Researcher: The target is a DUF4262 domain-containing protein from Erythrobacteraceae.

Target sequence: MARQAHAGVGMLQRFRDWIDDARLQAHDSSLLKKIKKFGWTATYVYGDGDEDHQDFAYTLGFSDFAAPELIVFNFDPQLVNGLFWQYFEYQKSGRGLVDGLVFRIPEMDGFECTLRKAVKPQTWERHVFDTIRYSRMQGRGNRPEVMQIVWPSAATGQYPWSPGCPETVITSQPALFEGNPPAGAPMVDLPL

Starting binder: MKVIIFISMQYDPEKDERIFDVRIDVIDDDGKLKVYDLTIRLPPNDNSFDEVVKKAREFVKEKQ

Folding the sequences together gives this model.
Amino acid sequence: MARQAHAGVGMLQRFRDWIDDARLQAHDSSLLKKIKKFGWTATYVYGDGDEDHQDFAYTLGFSDFAAPELIVFNFDPQLVNGLFWQYFEYQKSGRGLVDGLVFRIPEMDGFECTLRKAVKPQTWERHVFDTIRYSRMQGRGNRPEVMQIVWPSAATGQYPWSPGCPETVITSQPALFEGNPPAGAPMVDLPL
Amino acid sequence: MKVIIFISMQYDPEKDERIFDVRIDVIDDDGKLKVYDLTIRLPPNDNSFDEVVKKAREFVKEKQ
């Protein structure tokens, strides 16, 4: 087994834990079955009710289509799967998932969301663990491309990068991106 | 102690149920990991994810 250049005592402990944990292999096998059947899957992550945990969901398998994987924080899990399907079908049309792409969802009273390229290290260090394992299994390394789905204030339409955005909208969504979205990014109306 | 709950869901059309595959990681104060796996079947409704999270949290408390 090739040793990583940044490997240390923590890496050796994680390796031993991984070998001894047959349940991790069962979890990965279940995810692989769904990717094979549907082209992708998602993992939904919840804490124990601790106020410090932010709930989120993210995809695996978009990268098989040369598309970034998606992550979203504190969004209604009943709607997340449909939203991920809309992005998946959009990228299959050949239009690529790009930084600043806006999806509008008329069925949610004009609700919209914006894709933002994830650049901050916590993306891979704290969140998309199943996606990283899948990326490694496919020979694609430790830093699969990720985009964050960012939702604005329902009351004001402001995004976290807009002046005056309500603090609760900002703190509900850790910013994995930097700066403002690019000018001229496409805007698309979708059913949910 | 930290608890992290991972959920994937599929629909069973023969029984009209959602099947949730749930993995629960419990990390103690020493950093040691215990992993639990549950399968939970619920009717399809708007609260099913919330019910799964609640059941997973109750399961962890019973193991303590």

Modeller: All structures and binding effects here come from computation rather than measurement.

Researcher: What does I5W do in the binder's first strand?

Modeller: The modelled interaction gets weaker. Like isoleucine, tryptophan lies against target Y46, and their backbone hydrogen bond survives. But the binder shifts, and although it picks up other contacts, its R57 loses touch with target G47 and D48. The bulky ring may be hard to accommodate. The starting design remains the template, the best so far.

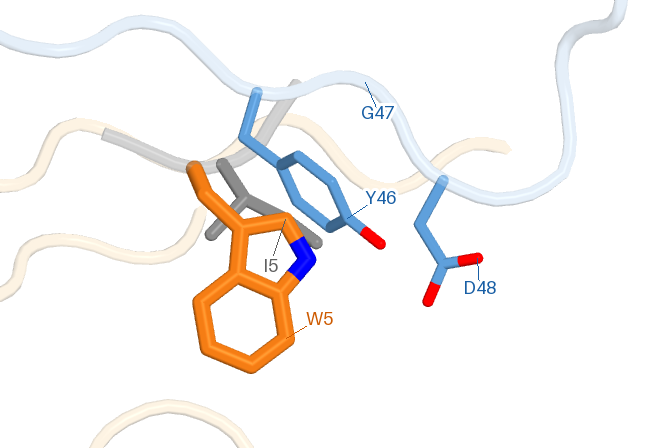
I5W near target Y46, G47 and D48, with the old side chain gray, the new one orange and target residues blue. The close-ups each come from a single predicted structure, whose polar contacts are dashed; the text counts only contacts that most of the models share.

Researcher: And L33N, in the third strand?

Modeller: It weakens the modelled interaction. Leucine only grazes target D21, and asparagine, in a shifted pose, grazes target I19. Such faint contacts explain little, though asparagine generally suits strands less well.

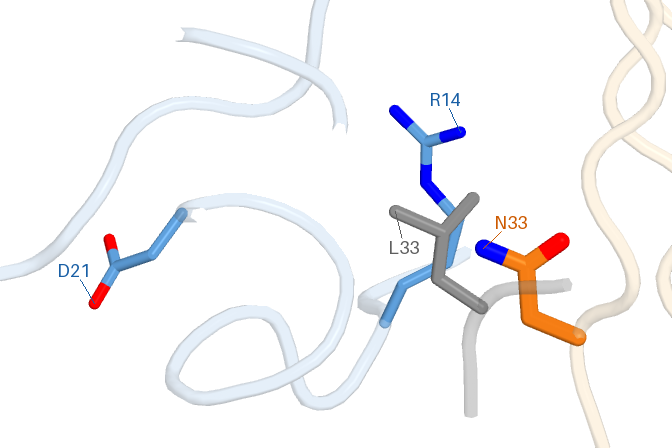
L33N with target R14 and D21.

Researcher: How about Q10Y, in the first strand?

Modeller: Predicted strength is about the same. Glutamine brushes target K34, whereas tyrosine rests against it as the binder moves. The extra contact brings no clear benefit, so the template stays.

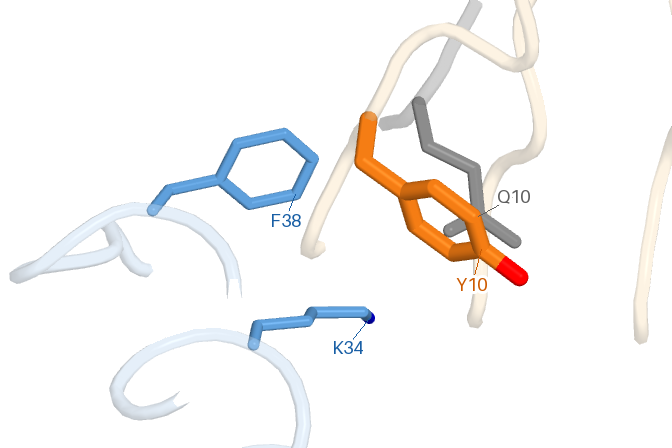
Q10Y with target K34 and F38.

Researcher: What happens with I5E?

Modeller: The modelled interaction becomes far weaker, and the binder can't be placed reliably. Isoleucine offers a greasy surface to target Y46 where the two chains pair their strands. A charge probably suits that spot poorly, especially with target D48 nearby.

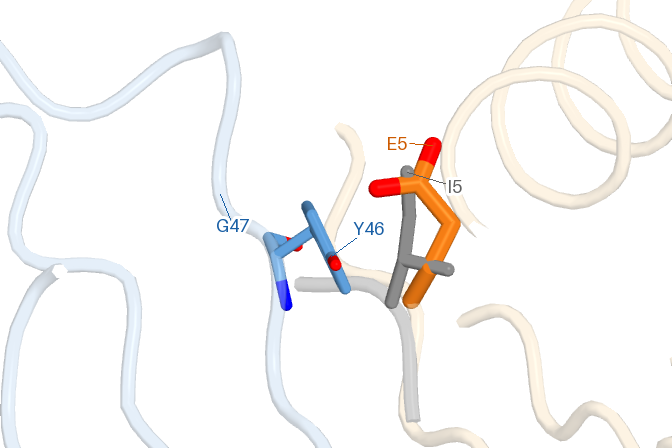
I5E with target Y46 and G47.

Researcher: And F49V, in the binder's helix?

Modeller: That gives a weaker modelled interaction. Phenylalanine sits against target Y44 and P77. Valine keeps P77 but trades Y44 for Y46, the pose moves, and binder D46 loses its backbone hydrogen bond to target Q78. Valine seems too small to replace the ring.

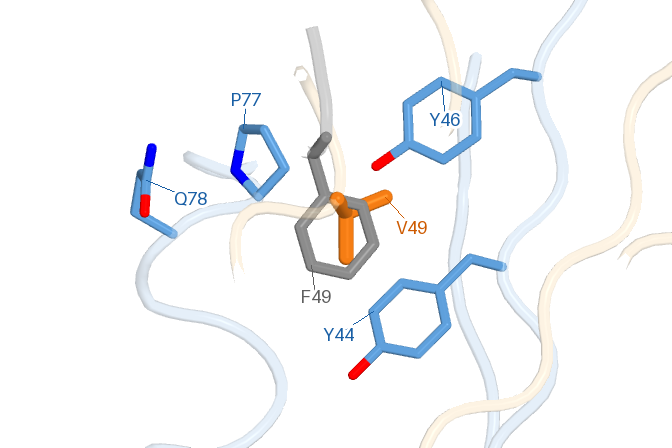
F49V with target Y44, Y46, P77 and Q78.

Researcher: What about I5E+F49Y?

Modeller: The modelled interaction is much weaker, with no dependable pose in which to follow the original contacts with target Y44, Y46 and P77. I5E alone does the same, so this says little about tyrosine.

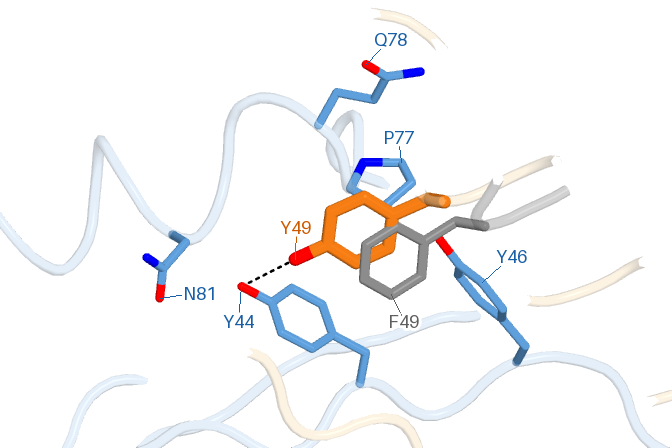
F49Y, from I5E+F49Y, with target Y44, Y46, P77, Q78 and N81.

Researcher: What does R23M do in the second strand?

Modeller: It strengthens the modelled interaction and becomes the template. The binder's arginine lies against target H27 but also near target R133, another positive charge. Methionine has no consistent contact here, so relief of repulsion is the likely reason. As the pose adjusts, binder V3 gains a backbone hydrogen bond to target D48, while binder I5 and R57 lose some packing.

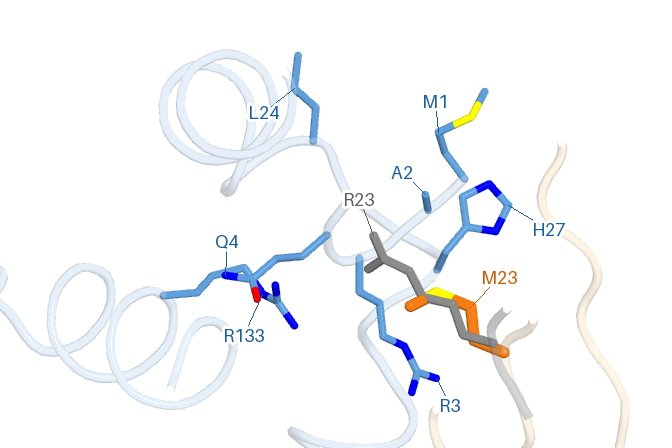
R23M with target residues including L24, H27 and R133.

Researcher: And M9F, in the first strand?

Modeller: The modelled interaction weakens. Both side chains merely skim target K34. Binder I5 and R57 regain their packing, but binder R18 loses its hydrogen bond to target Q78, which may contribute to the decline.

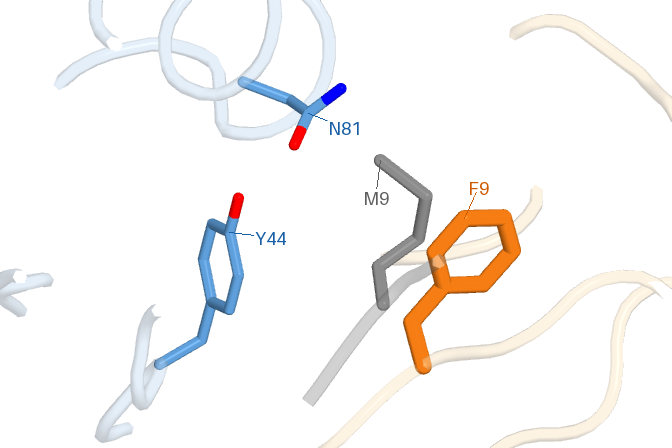
M9F with target Y44 and N81.

Researcher: How does Q10N fare?

Modeller: It leaves the modelled interaction far weaker. In this template, glutamine touches target K34 and F38, while asparagine, one carbon shorter, reaches only K34. The binder shifts, gaining contacts elsewhere but losing the bond from its V3 to target D48. Reach may matter here.

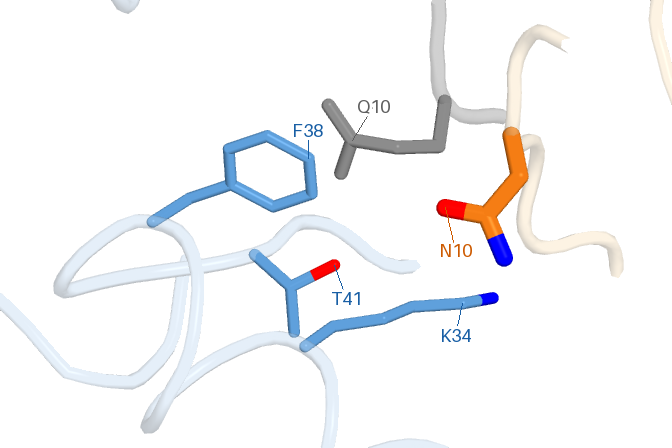
Q10N with target K34, F38 and T41.

Researcher: What about S48M, in the helix?

Modeller: Predicted strength hardly changes. Serine hydrogen-bonds to target Q78, which methionine only brushes. Binder R18 also loses its bond to Q78, so neither bond looks essential. The template is unchanged.

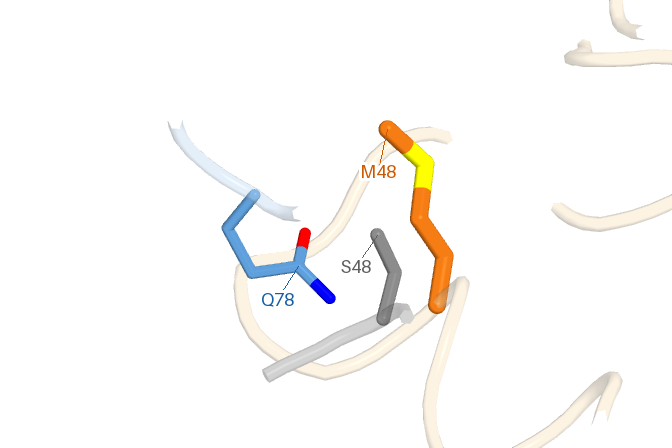
S48M with target Q78.

Researcher: And I7L+S48Q?

Modeller: Together they weaken the modelled interaction. Leucine, in the first strand, preserves isoleucine's backbone bond to target Y44 and its contact with target Y46. Glutamine gives up serine's bond to target Q78. Binder R18 loses Q78 too, and binder F49 loses target Y46, though new polar contacts form elsewhere. Neither substitution can be singled out.

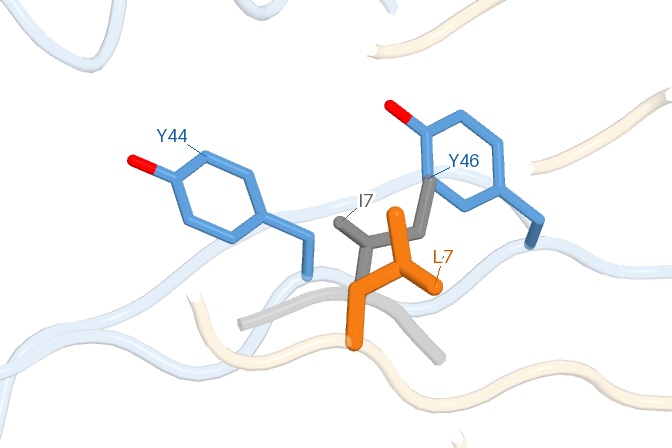
I7L, from I7L+S48Q, with target Y44 and Y46.

Researcher: What does D37Y do in the third strand?

Modeller: The modelled interaction gets stronger. Aspartate has no lasting partner on the target, whereas tyrosine settles against target A26 and H27. Its broad ring probably helps by covering that helical surface, even though binder F49 loses contact with target Y46. The template now carries R23M+D37Y.

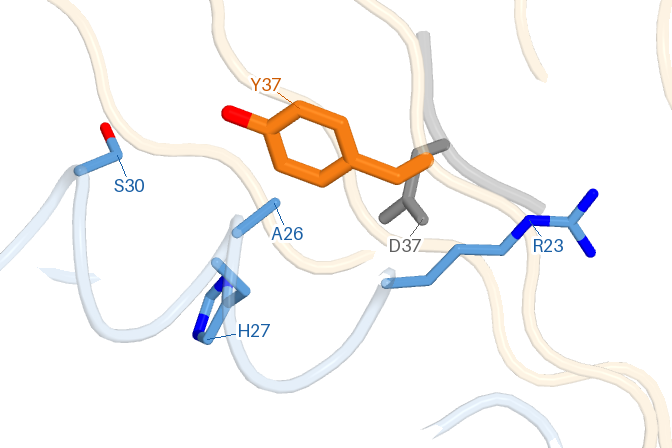
D37Y with target R23, A26, H27 and S30.

Researcher: And I27V, in the second strand?

Modeller: Predicted strength holds roughly level. Isoleucine has no regular target contact, while valine meets target L12. Other contacts appear, including a salt bridge from binder D25 to target R16, but without clear gain, so isoleucine stays.

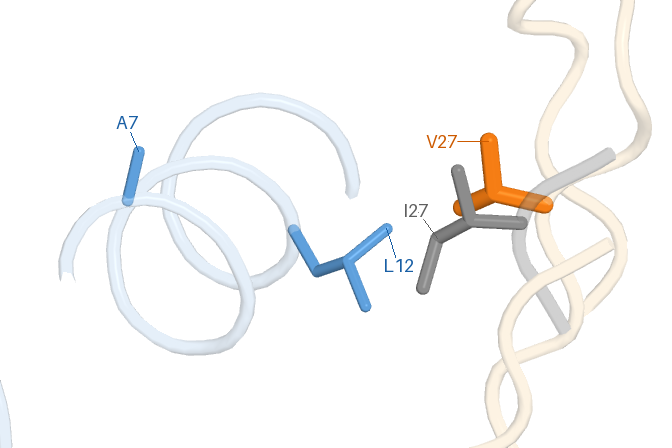
I27V with target A7 and L12.

Researcher: How about D25Q+F49Y?

Modeller: The pair makes the modelled interaction weaker. In the second strand, aspartate has no stable contact in this template, and glutamine just skims target L24. Tyrosine touches target Y44, P77 and Q78, as phenylalanine does. These contacts don't reveal the cause.

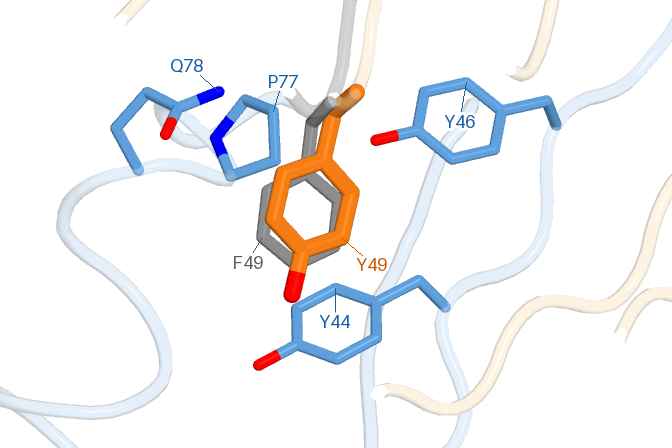
F49Y, from D25Q+F49Y, with target Y44, Y46, P77 and Q78.

Researcher: What does S48M do on this template?

Modeller: Again the modelled interaction is essentially unchanged. Serine now only grazes target Q78, and methionine lies more fully against it. Binder F49 regains target Y46, while binder V3 loses its bond to target D48. Serine is kept.

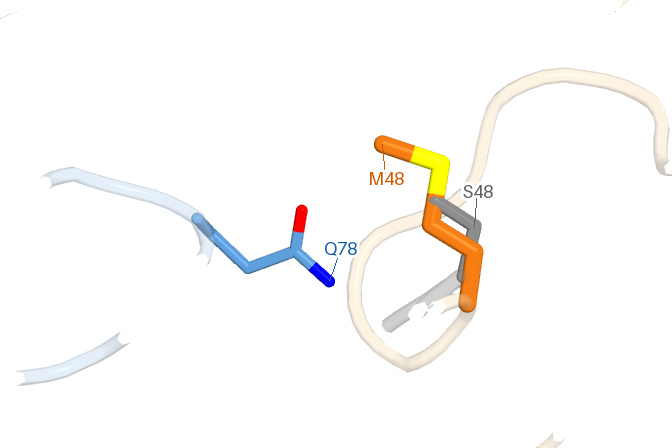
S48M with target Q78.

Researcher: And F49Y alone?

Modeller: The modelled interaction is far weaker. Tyrosine retains target Y44 and P77 but loses Q78, and binder V3 loses its bond to target D48. Since the decline with D25Q+F49Y comes without those losses, the added hydroxyl may itself be unwelcome against this largely nonpolar patch.

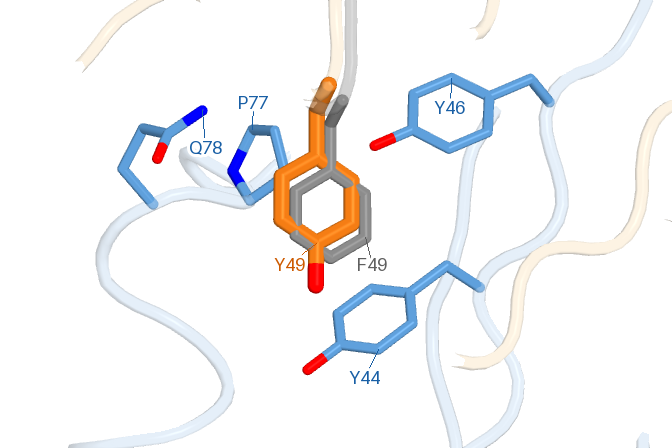
F49Y with target Y44, Y46, P77 and Q78.

Researcher: What about Q10E+K63N?

Modeller: The modelled interaction grows stronger, and both substitutions join the template. Here glutamine touches target K34. Glutamate keeps that contact, meets target F38 and forms a salt bridge with target K37. Position 63, near the helix's end, has no persistent target contact either way. Similar reach plus a complementary charge is a plausible explanation, but neither substitution is tested alone.

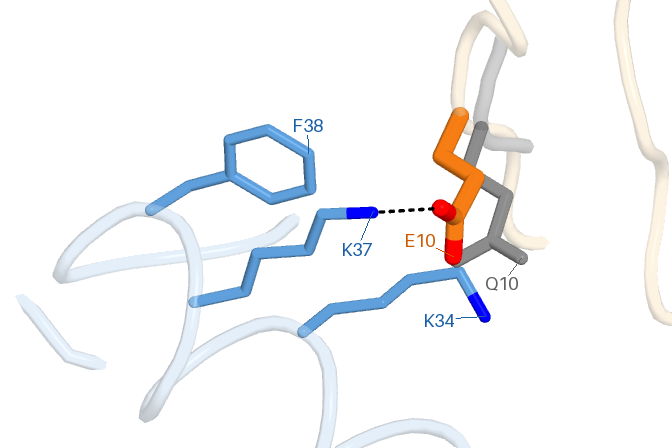
Q10E, from Q10E+K63N, with target K34, K37 and F38.

Researcher: Which design is best overall?

Modeller: Q10E+R23M+D37Y+K63N, with a confidently predicted interface and a modelled interaction far stronger than the starting design's.

Final binder: MKVIIFISMEYDPEKDERIFDVMIDVIDDDGKLKVYYLTIRLPPNDNSFDEVVKKAREFVKENQ

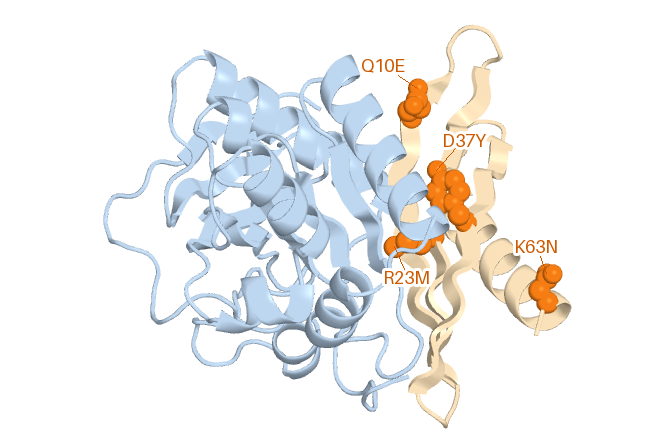
The final complex, with the target pale blue, the binder pale orange and side chains that differ from the start as orange spheres.

Researcher: What does this target want from a binder?

Modeller: The predictions favor a strand whose backbone pairs through binder V3, I5 and I7 with target D48, Y46 and Y44. Binder F6 covers target T43 and V45, and binder I7 and V53 meet target Y46. Position 5 does best with isoleucine's moderate, nonpolar bulk, and position 49 with phenylalanine against target Y44, P77 and Q78.

Along the target's helical surface, they favor an aromatic ring at binder position 37 and uncharged methionine at 23, which in the final model touches target R16, L24 and H27. Acidic residues face positive ones: binder E10, D21 and D25 pair with target K37, K34 and R16, respectively, though their separate contributions are unresolved.

The predictions argue against glutamate or tryptophan at binder position 5, valine or tyrosine at 49, phenylalanine at 9, asparagine at 10 or 33, and a positive charge near target R133.